The target is MtnB from Mytilus.

Target sequence: MTGSGGAIGIRRGEEIYITPSGVQKELMEPEDLFVQTIDGKSIATPPAFKKLTQSSCTPLIINSFLKRKGAGAVFHAHNPNAVLISLLYPGKEFRITHQQMIKCTYNWTLGKNNKYFDELVIPIVEGQPEEIDLAPYVAKALEDYPDTSCVIIRRHGMYVVGPTWEKTKLMLESFDYLFHIAMQMKLYGLDPTQPPPESSKS

Starting binder sequence: SSGLSSPAEIERNKRAVFFYIQAIEALPGWSEILEEYLRRMGEAVDAALDDPNATDDDVFAAAKAVLPDDVYAKFYRRAAR

This is the structural model for those sequences.
């Protein structure tokens, strides 16, 4: 499963390093990165002869860094499981509880990972014709859901924001895993929000 | 301005981020152990790049030294060939 077919933004110091539009990542070179400050000052661009363009995801990446103080990375992926879960959950939220992989997801208001028994809540925003049109809706979702490291975009994919690039990669895989589990649970008639029976304690 | 990285540091950081992206794009199995491998690799890459004369082969070797062989091969398949 490819976790980042969209875009990658990584913060080092005062600069954000952002992948170019439409490049196969295995063919990328260090000079292909666009480098800017969080307030939009361009620091470095790729060599002109490569004709690389800045990712259309850049405004959403920057807004995610702004909405999550201390974020080290923002990833955007077009993973099938995020798309499918956005169709199975027609409302504004995905919810799941009592899953081991919840422990790998970072809670921004707590400053630490969620727990197995927590109910993970991930906002779902509606898709838009152009990436830039998503920016206000993703920003609003991050404001309204101050805990979340993830925003699902209906019929599109997801954005993941983490304190480090390592944590953000783990969360990318963990959210995708949780979406897959929730889809399978719903196919088998199981409710992802129903905790285990408490009778095990009696 | 006064918080900004030097041109040399920008080039170093582009190299570091390049090595991170290759691992990010890899498709190893998920687990809590994945974060530990990524942390080891990231620290090894950063340490190798503190030497301004480090070649890409030096950085690949540093990453290889801290990862199981099969994990390294998944993260850096070009260098593993």
């Amino acid at each position: 499963m490819t976790g980042s077919g969209g875009a990658i933004g990584i913060r080092r110091g005062e600069e954000i390093y952002i992948t170019p539009s439409g490049v196969q990542k295995e063919l990328m070179e260090p000079e292909d990165l666009f480098v800017q400050t969080i307030d939009g000052k361009s620091i470095a661009t790729p060599p002109a002869f490569k004709k690389l363009t800045q990712s259309s995801c850049t405004p959403l990446i920057i807004n995610s860094f702004l909405k999550r103080k201390g974020a080290g990375a923002v990833f955007h992926a077009h993973n099938p499981n995020a798309v499918l879960i956005s169709l199975l959950y027609p409302g504004k939220e995905f919810r799941i509880t009592h899953q081991q992989m919840i422990k790998c997801t970072y809670n921004w208001t707590l400053g630490k990972n969620n727990k197995y028994f927590d109910e993970l809540v991930i906002p779902i925003v509606e898709g838009q014709p152009e990436e830039i049109d998503l920016a206000p809706y993703v920003a609003k979702a991050l404001e309204d859901y101050p805990d979340t490291s993830c925003v699902i975009i209906r019929r599109h994919g997801m954005y993941v924001v983490g304190p480090t690039w390592e944590k953000t990669k783990l969360m990318l895989e963990s959210f995708d895993y949780l979406f897959h589990i929730a889809m399978q649970m719903k196919l088998y008639g199981l409710d992802p929000t129903q905790p285990p029976p408490e009778s095990s304690k009696s | 301005s006064s918080g900004l990285s030097s041109p040399a540091e920008i080039e170093r950081n582009k190299r570091a981020v390049f090595f991170y992206i290759q691992a990010i794009e890899a498709l190893p199995g998920w687990s809590e152990i994945l974060e530990e491998y990524l942390r080891r690799m990231g620290e090894a890459v950063d340490a190798a790049l503190d030497d301004p004369n480090a070649t890409d082969d030096d950085v690949f070797a540093a990453a290889k030294a801290v990862l199981p062989d099969d994990v390294y091969a998944k993260f850096y398949r070009r260098a593993a060939r």

All structures and binding outcomes here came from prediction, and none was measured.

## Mutant 1: F18W and A23F

For F18W and A23F together, the computed result was tighter binding. Both sat in the binder's first helix. W18 kept the phenylalanine's contacts with target M28, E29 and P30 and added a hydrogen bond to the M28 backbone, which an indole NH can donate and a phenyl ring cannot. A23 had only grazed target K169, whereas F23 rested against target W165. Some contacts disappeared, including binder M41's with W165. Either mutation could have supplied the gain, and the pair became the parent.

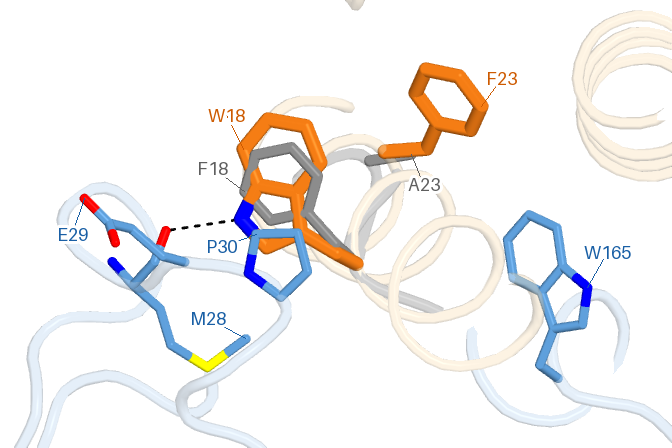
F18W and A23F with target M28, E29, P30 and W165, showing old side chains in gray, new ones in orange and target residues in blue. These views use one predicted model apiece and draw its polar contacts as dashes; the description keeps to bonds found in a majority of the models.

## Mutant 2: G3R and E32D

With G3R and E32D applied, binding was presumably maintained. Both were in binder loops. Position 3 only brushed target E14, as either glycine or arginine, so the new positive charge found no salt bridge. E32 had skimmed target K103, C104 and L170, and the shorter aspartate reached just C104. Such marginal contacts probably offered little to win or lose, and the parent stayed.

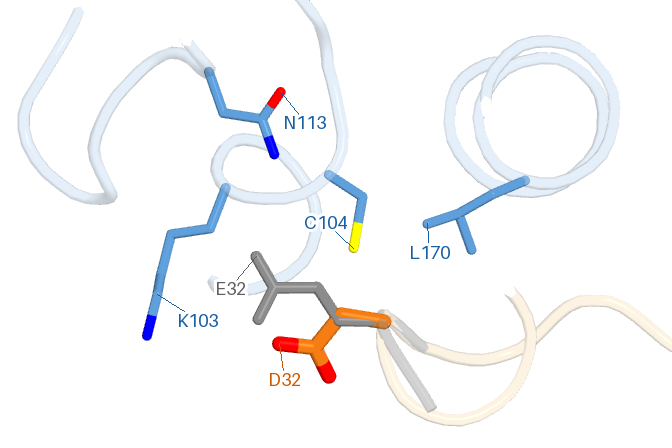
E32D with target K103, C104, N113 and L170.

## Mutant 3: L27R

L27R was predicted to reduce affinity. In the loop after the first helix, L27 had hydrogen-bonded to target K169 through its backbone. R27 lost that bond and made only glancing contact with target E173. Arginine has the same backbone groups, so it may have shifted the loop, perhaps through repulsion from the lysine. It was dropped.

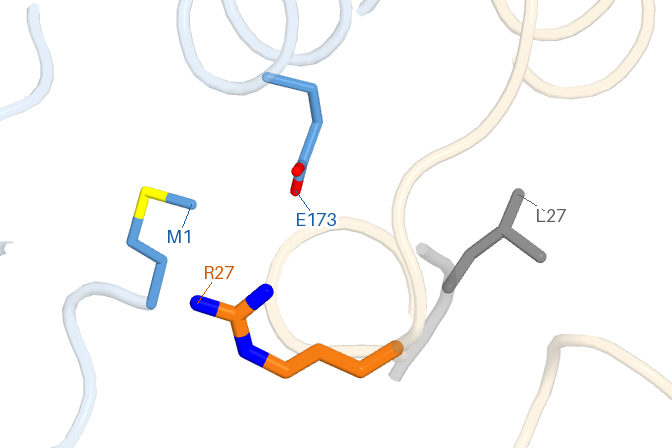
L27R with target M1 and E173.

## Mutant 4: I10V and A16M

Computed binding was essentially unaltered by I10V and A16M, both in the first helix. The smaller V10 kept the hydrophobic contacts with target V35 and I43 but lost target E15. M16 lay against target R12, which alanine had hardly reached. Meanwhile, binder N13 and Y20 lost their hydrogen bonds to R12, and binder D46 lost its salt bridge to it. The new packing may have offset those losses, or the bonds may have been worth little. Neither mutation was kept.

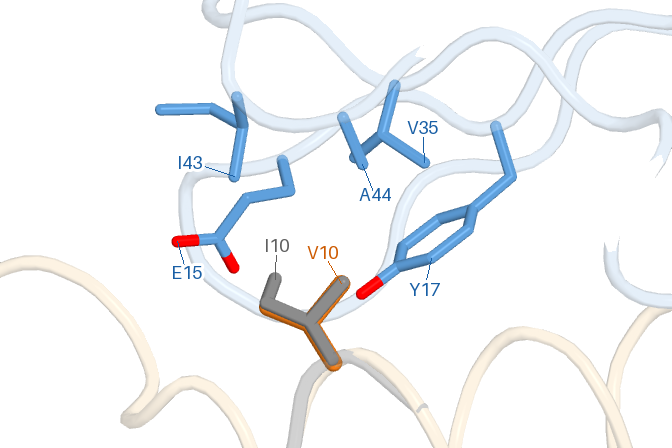
I10V with target E15, Y17, V35, I43 and A44.

## Mutant 5: V17F and I24L

With V17F and I24L in the first helix, binding was expected to weaken. V17 had fitted among target I10, Y17 and L33; the bulkier phenylalanine traded L33 for R12. L24 still met target F75, W165 and K169, but lacked isoleucine's contact with target I8 and its backbone hydrogen bond to K169. Both replacements were hydrophobic, which suggested a problem of shape, though the blame could not be divided. The parent was retained.

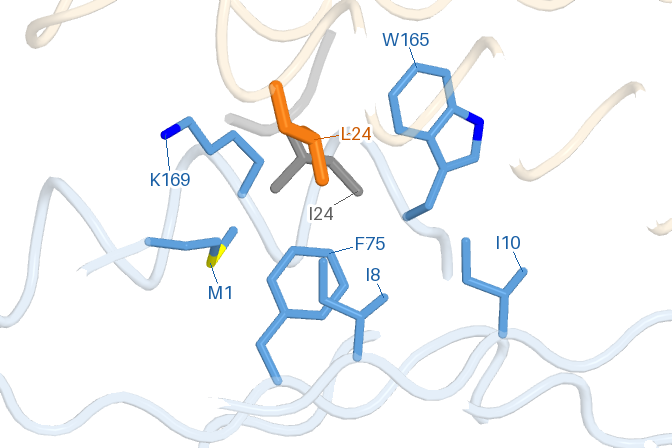
I24L with target M1, I8, I10, F75, W165 and K169.

## Mutant 6: W18F

The reversion W18F came out as affinity-neutral in the prediction. Phenylalanine covered target M28, E29 and P30 without the hydrogen bond to the M28 backbone, and binder I21 regained contact with M28. Either ring apparently served here, which pointed to A23F as the likelier source of the first mutant's gain. The parent kept W18.

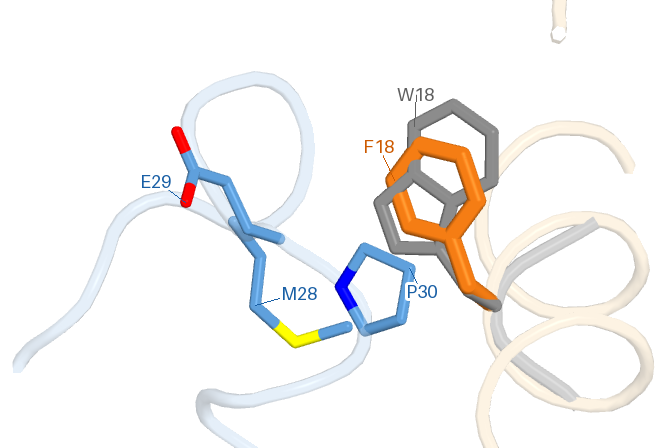
W18F with target M28, E29 and P30.

## Mutant 7: S31W

S31W gave weaker computed binding. The serine, in the loop before the second helix, had lightly touched target M101 and L170. Tryptophan lost both and merely grazed target Y177. A large ring may have been hard to accommodate there, although such faint contacts did not really explain the result. The mutation was discarded.

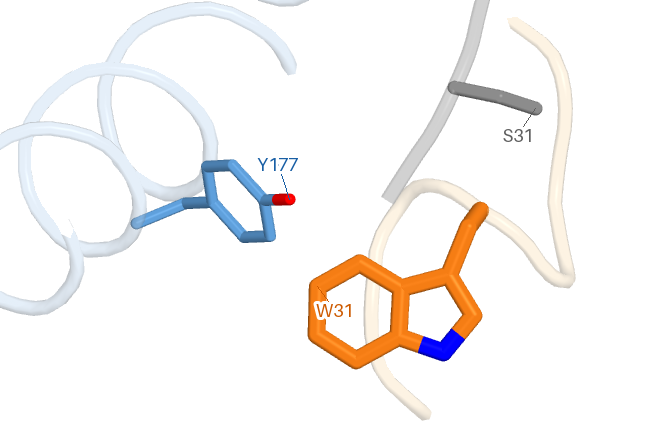
S31W with target Y177, the old binder laid onto the new pose.

## Mutant 8: Y20E and D46Q

With Y20E and D46Q applied, predicted binding was reduced. Y20, in the first helix, had lain against target I10 and W165 while hydrogen-bonding to target R12. Glutamate formed a salt bridge with R12 and a hydrogen bond to W165, but lost I10. In the second helix, neutral Q46 gave up aspartate's salt bridge to R12, and binder N13 also lost its bond to that arginine. Moving the salt bridge at the expense of an aromatic ring seemed a poor trade, and the parent stood.

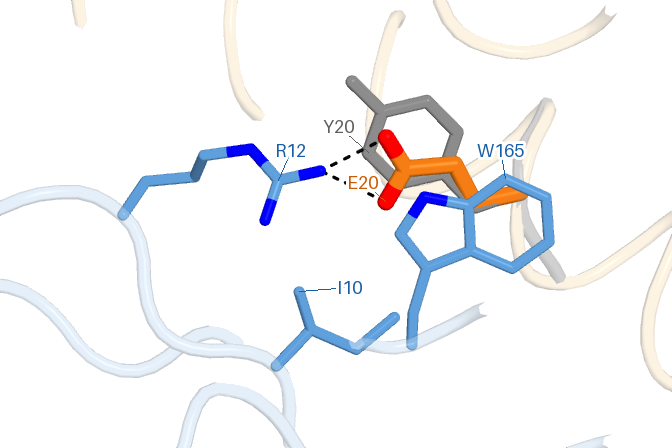
Y20E with target I10, R12 and W165.

## Mutant 9: P28N

P28N was predicted to enhance affinity. The proline, in the loop after the first helix, had made no lasting target contact, and asparagine only brushed target K169 and E173. However, binder W30 gained a hydrogen bond to the E173 backbone, and binder I21 recovered its contact with target M28. Proline restricts backbone geometry, so replacing it plausibly let the loop settle against the target. This became the parent.

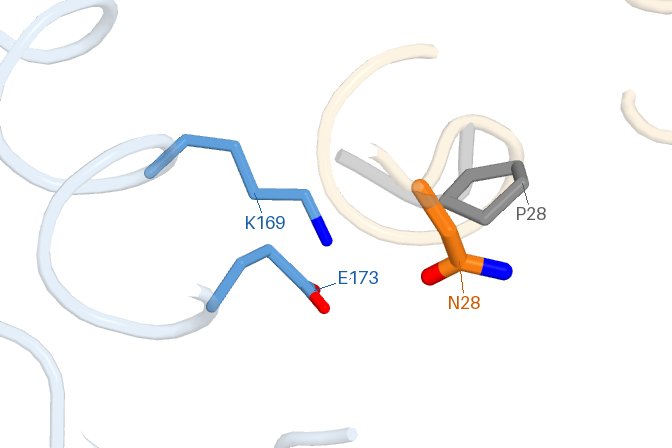
P28N with target K169 and E173.

## Mutant 10: A16R and A80E

The pair A16R and A80E gave tighter computed binding. R16, in the first helix, put a positive charge near target R12, which would normally be unfavorable. Position 80, near the binder's C-terminus, had no consistent target contact before or after. Neither explained the gain directly.

Elsewhere, binder G29 gained a backbone hydrogen bond to target E173 as W30 lost its own. Binder W30 now met target S174 and binder L34 met E173, while binder E35 left target E166 and K167. That rearrangement may have been the benefit. Both mutations were carried forward, with their separate effects unknown.

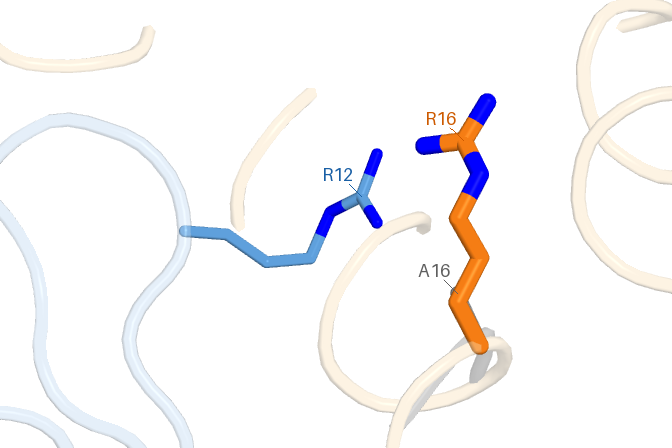
A16R with target R12.

## Mutant 11: N13Q

With N13Q applied, binding was presumably weakened. From the first helix, N13 had hydrogen-bonded to and rested against both target R12 and Y17. Glutamine kept the R12 bond and the Y17 packing but lost the bond to Y17. Binder Y20 also lost its bond to R12, and binder I24 its packing against target K169. The extra methylene probably put the amide out of register, and N13 stayed.

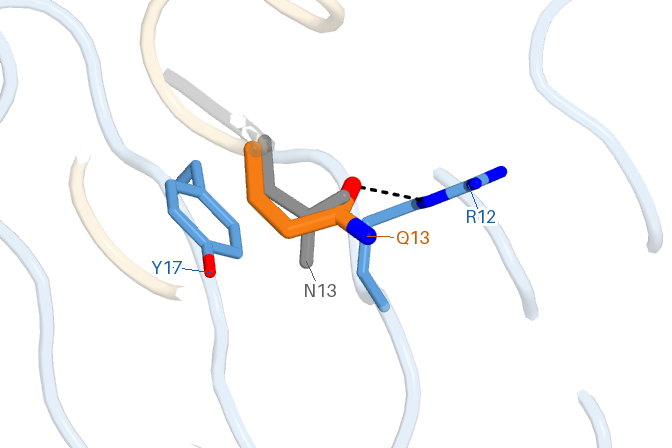
N13Q with target R12 and Y17.

## Mutant 12: R78M

The prediction classed R78M as affinity-reducing. R78, in the fourth helix, had formed a salt bridge with target E26. Uncharged methionine could not replace it and found no steady partner. Binder W30 and L34 also lost contact with target E173, so the cost may have extended beyond the ion pair. The parent was unchanged.

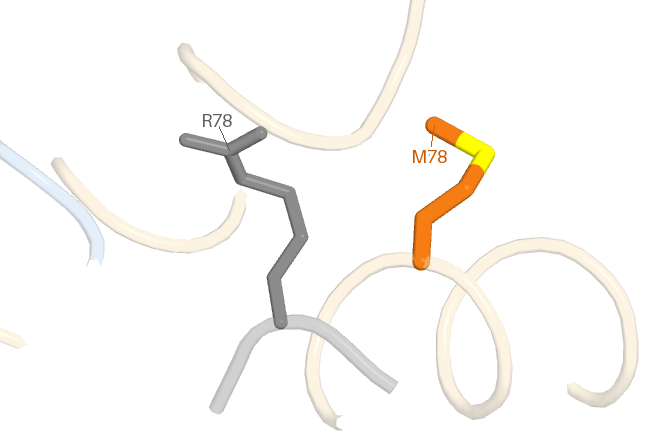
R78M, with the old binder laid onto the new pose and no target residue close enough to draw.

## Mutant 13: N13Q and R78M

Combining N13Q and R78M yielded weaker computed binding. Q13 lay against target R12 and Y17 but again lacked the hydrogen bond to Y17, and M78 again lost the salt bridge to target E26. Binder E35 gained a salt bridge to target K167, evidently too little to compensate. The mutations did not rescue each other, and neither was kept.

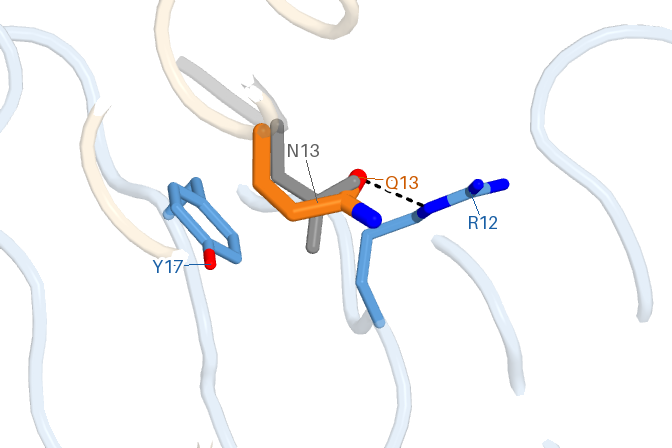
N13Q with target R12 and Y17.

## Mutant 14: W18F and N28P

With the reversions W18F and N28P applied, predicted binding fell sharply. F18 kept its packing but lost the hydrogen bond to the target M28 backbone. P28 lost asparagine's light contacts with target M1 and E173, and binder G29, W30 and L34 lost interactions with target E173 or S174. Since W18F had been neutral in an earlier parent, proline was the stronger suspect, though W18 might have mattered more in this background. The parent stayed.

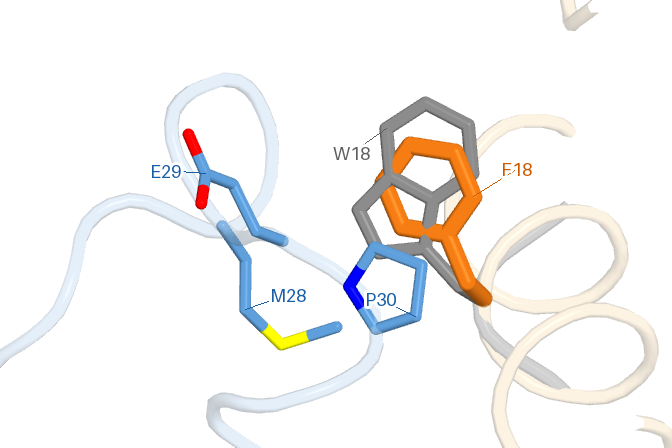
W18F with target M28, E29 and P30.

## Mutant 15: I24P and G42V

I24P with G42V was predicted to be strongly affinity-reducing. I24 had nestled among target I8, F75, W165 and K169, with a backbone hydrogen bond to K169. Proline retained only a faint touch on K169, and binder L27 lost its backbone bond to that lysine too. In the second helix, V42 leaned against target W165, which glycine had hardly contacted. Proline probably both vacated the hydrophobic site and distorted the first helix, though valine's share was not isolated. Both were rejected.

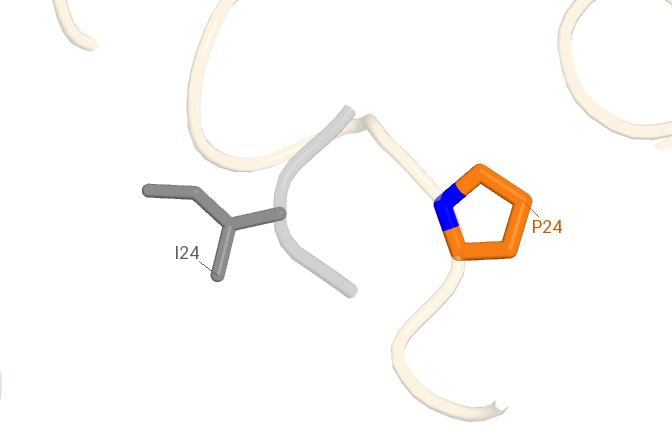
I24P, with the old binder laid onto the new pose and no target residue close enough to draw.

## Mutant 16: N28P and R78M

Computed binding for N28P with R78M was far weaker. Neither new residue held a target contact, so the salt bridge to target E26 was gone. Binder G29 lost its backbone bond to target E173, and binder W30 lost target M101 and S174. The drop exceeded that of R78M alone, supporting the idea that proline held this loop in a poorer position. Neither was carried forward.

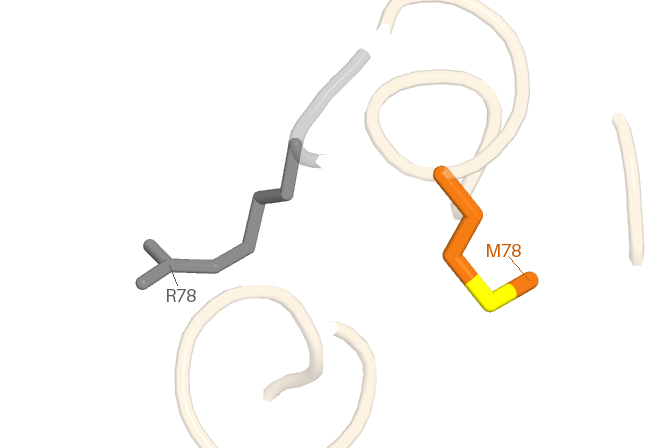
R78M, with the old binder laid onto the new pose and no target residue close enough to draw.

## What the predictions favored

The best design was mutant 10, carrying A16R, F18W, A23F, P28N and A80E. It had a confidently modelled interface and was predicted to bind far better than the starting binder.

Final sequence: SSGLSSPAEIERNKRRVWFYIQFIEALNGWSEILEEYLRRMGEAVDAALDDPNATDDDVFAAAKAVLPDDVYAKFYRRAER

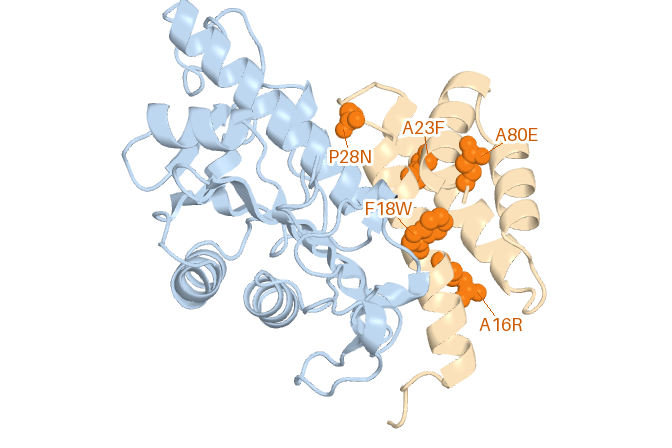
The final complex, with the target pale blue, the binder pale orange and side chains that differ from the start as orange spheres.

The predictions favored a well-fitted hydrophobic face on the binder's first helix: V17 against target I10, Y17 and L33, Y20 against target I10 and W165, and I24 among target I8, F75, W165 and K169. An aromatic at binder position 18 suited target M28 through P30. F23 probably helped as well, although it was not among the final model's main contacts.

In the following loop, the models preferred L27, N28 and a small residue at 31. That let the binder backbone bond to target K169 and E173, with binder W30 against target M101 and S174 and binder L34 and L38 against target L170. The favored polar partners were a short amide at binder position 13 for target R12 and Y17, and a positive charge at 78 for target E26. Binder D46 paired with target R12, but its value was never isolated.

The predictions argued against proline at binder position 28 and probably 24, arginine at 27, tryptophan at 31, a longer amide at 13 and loss of the charge at 78.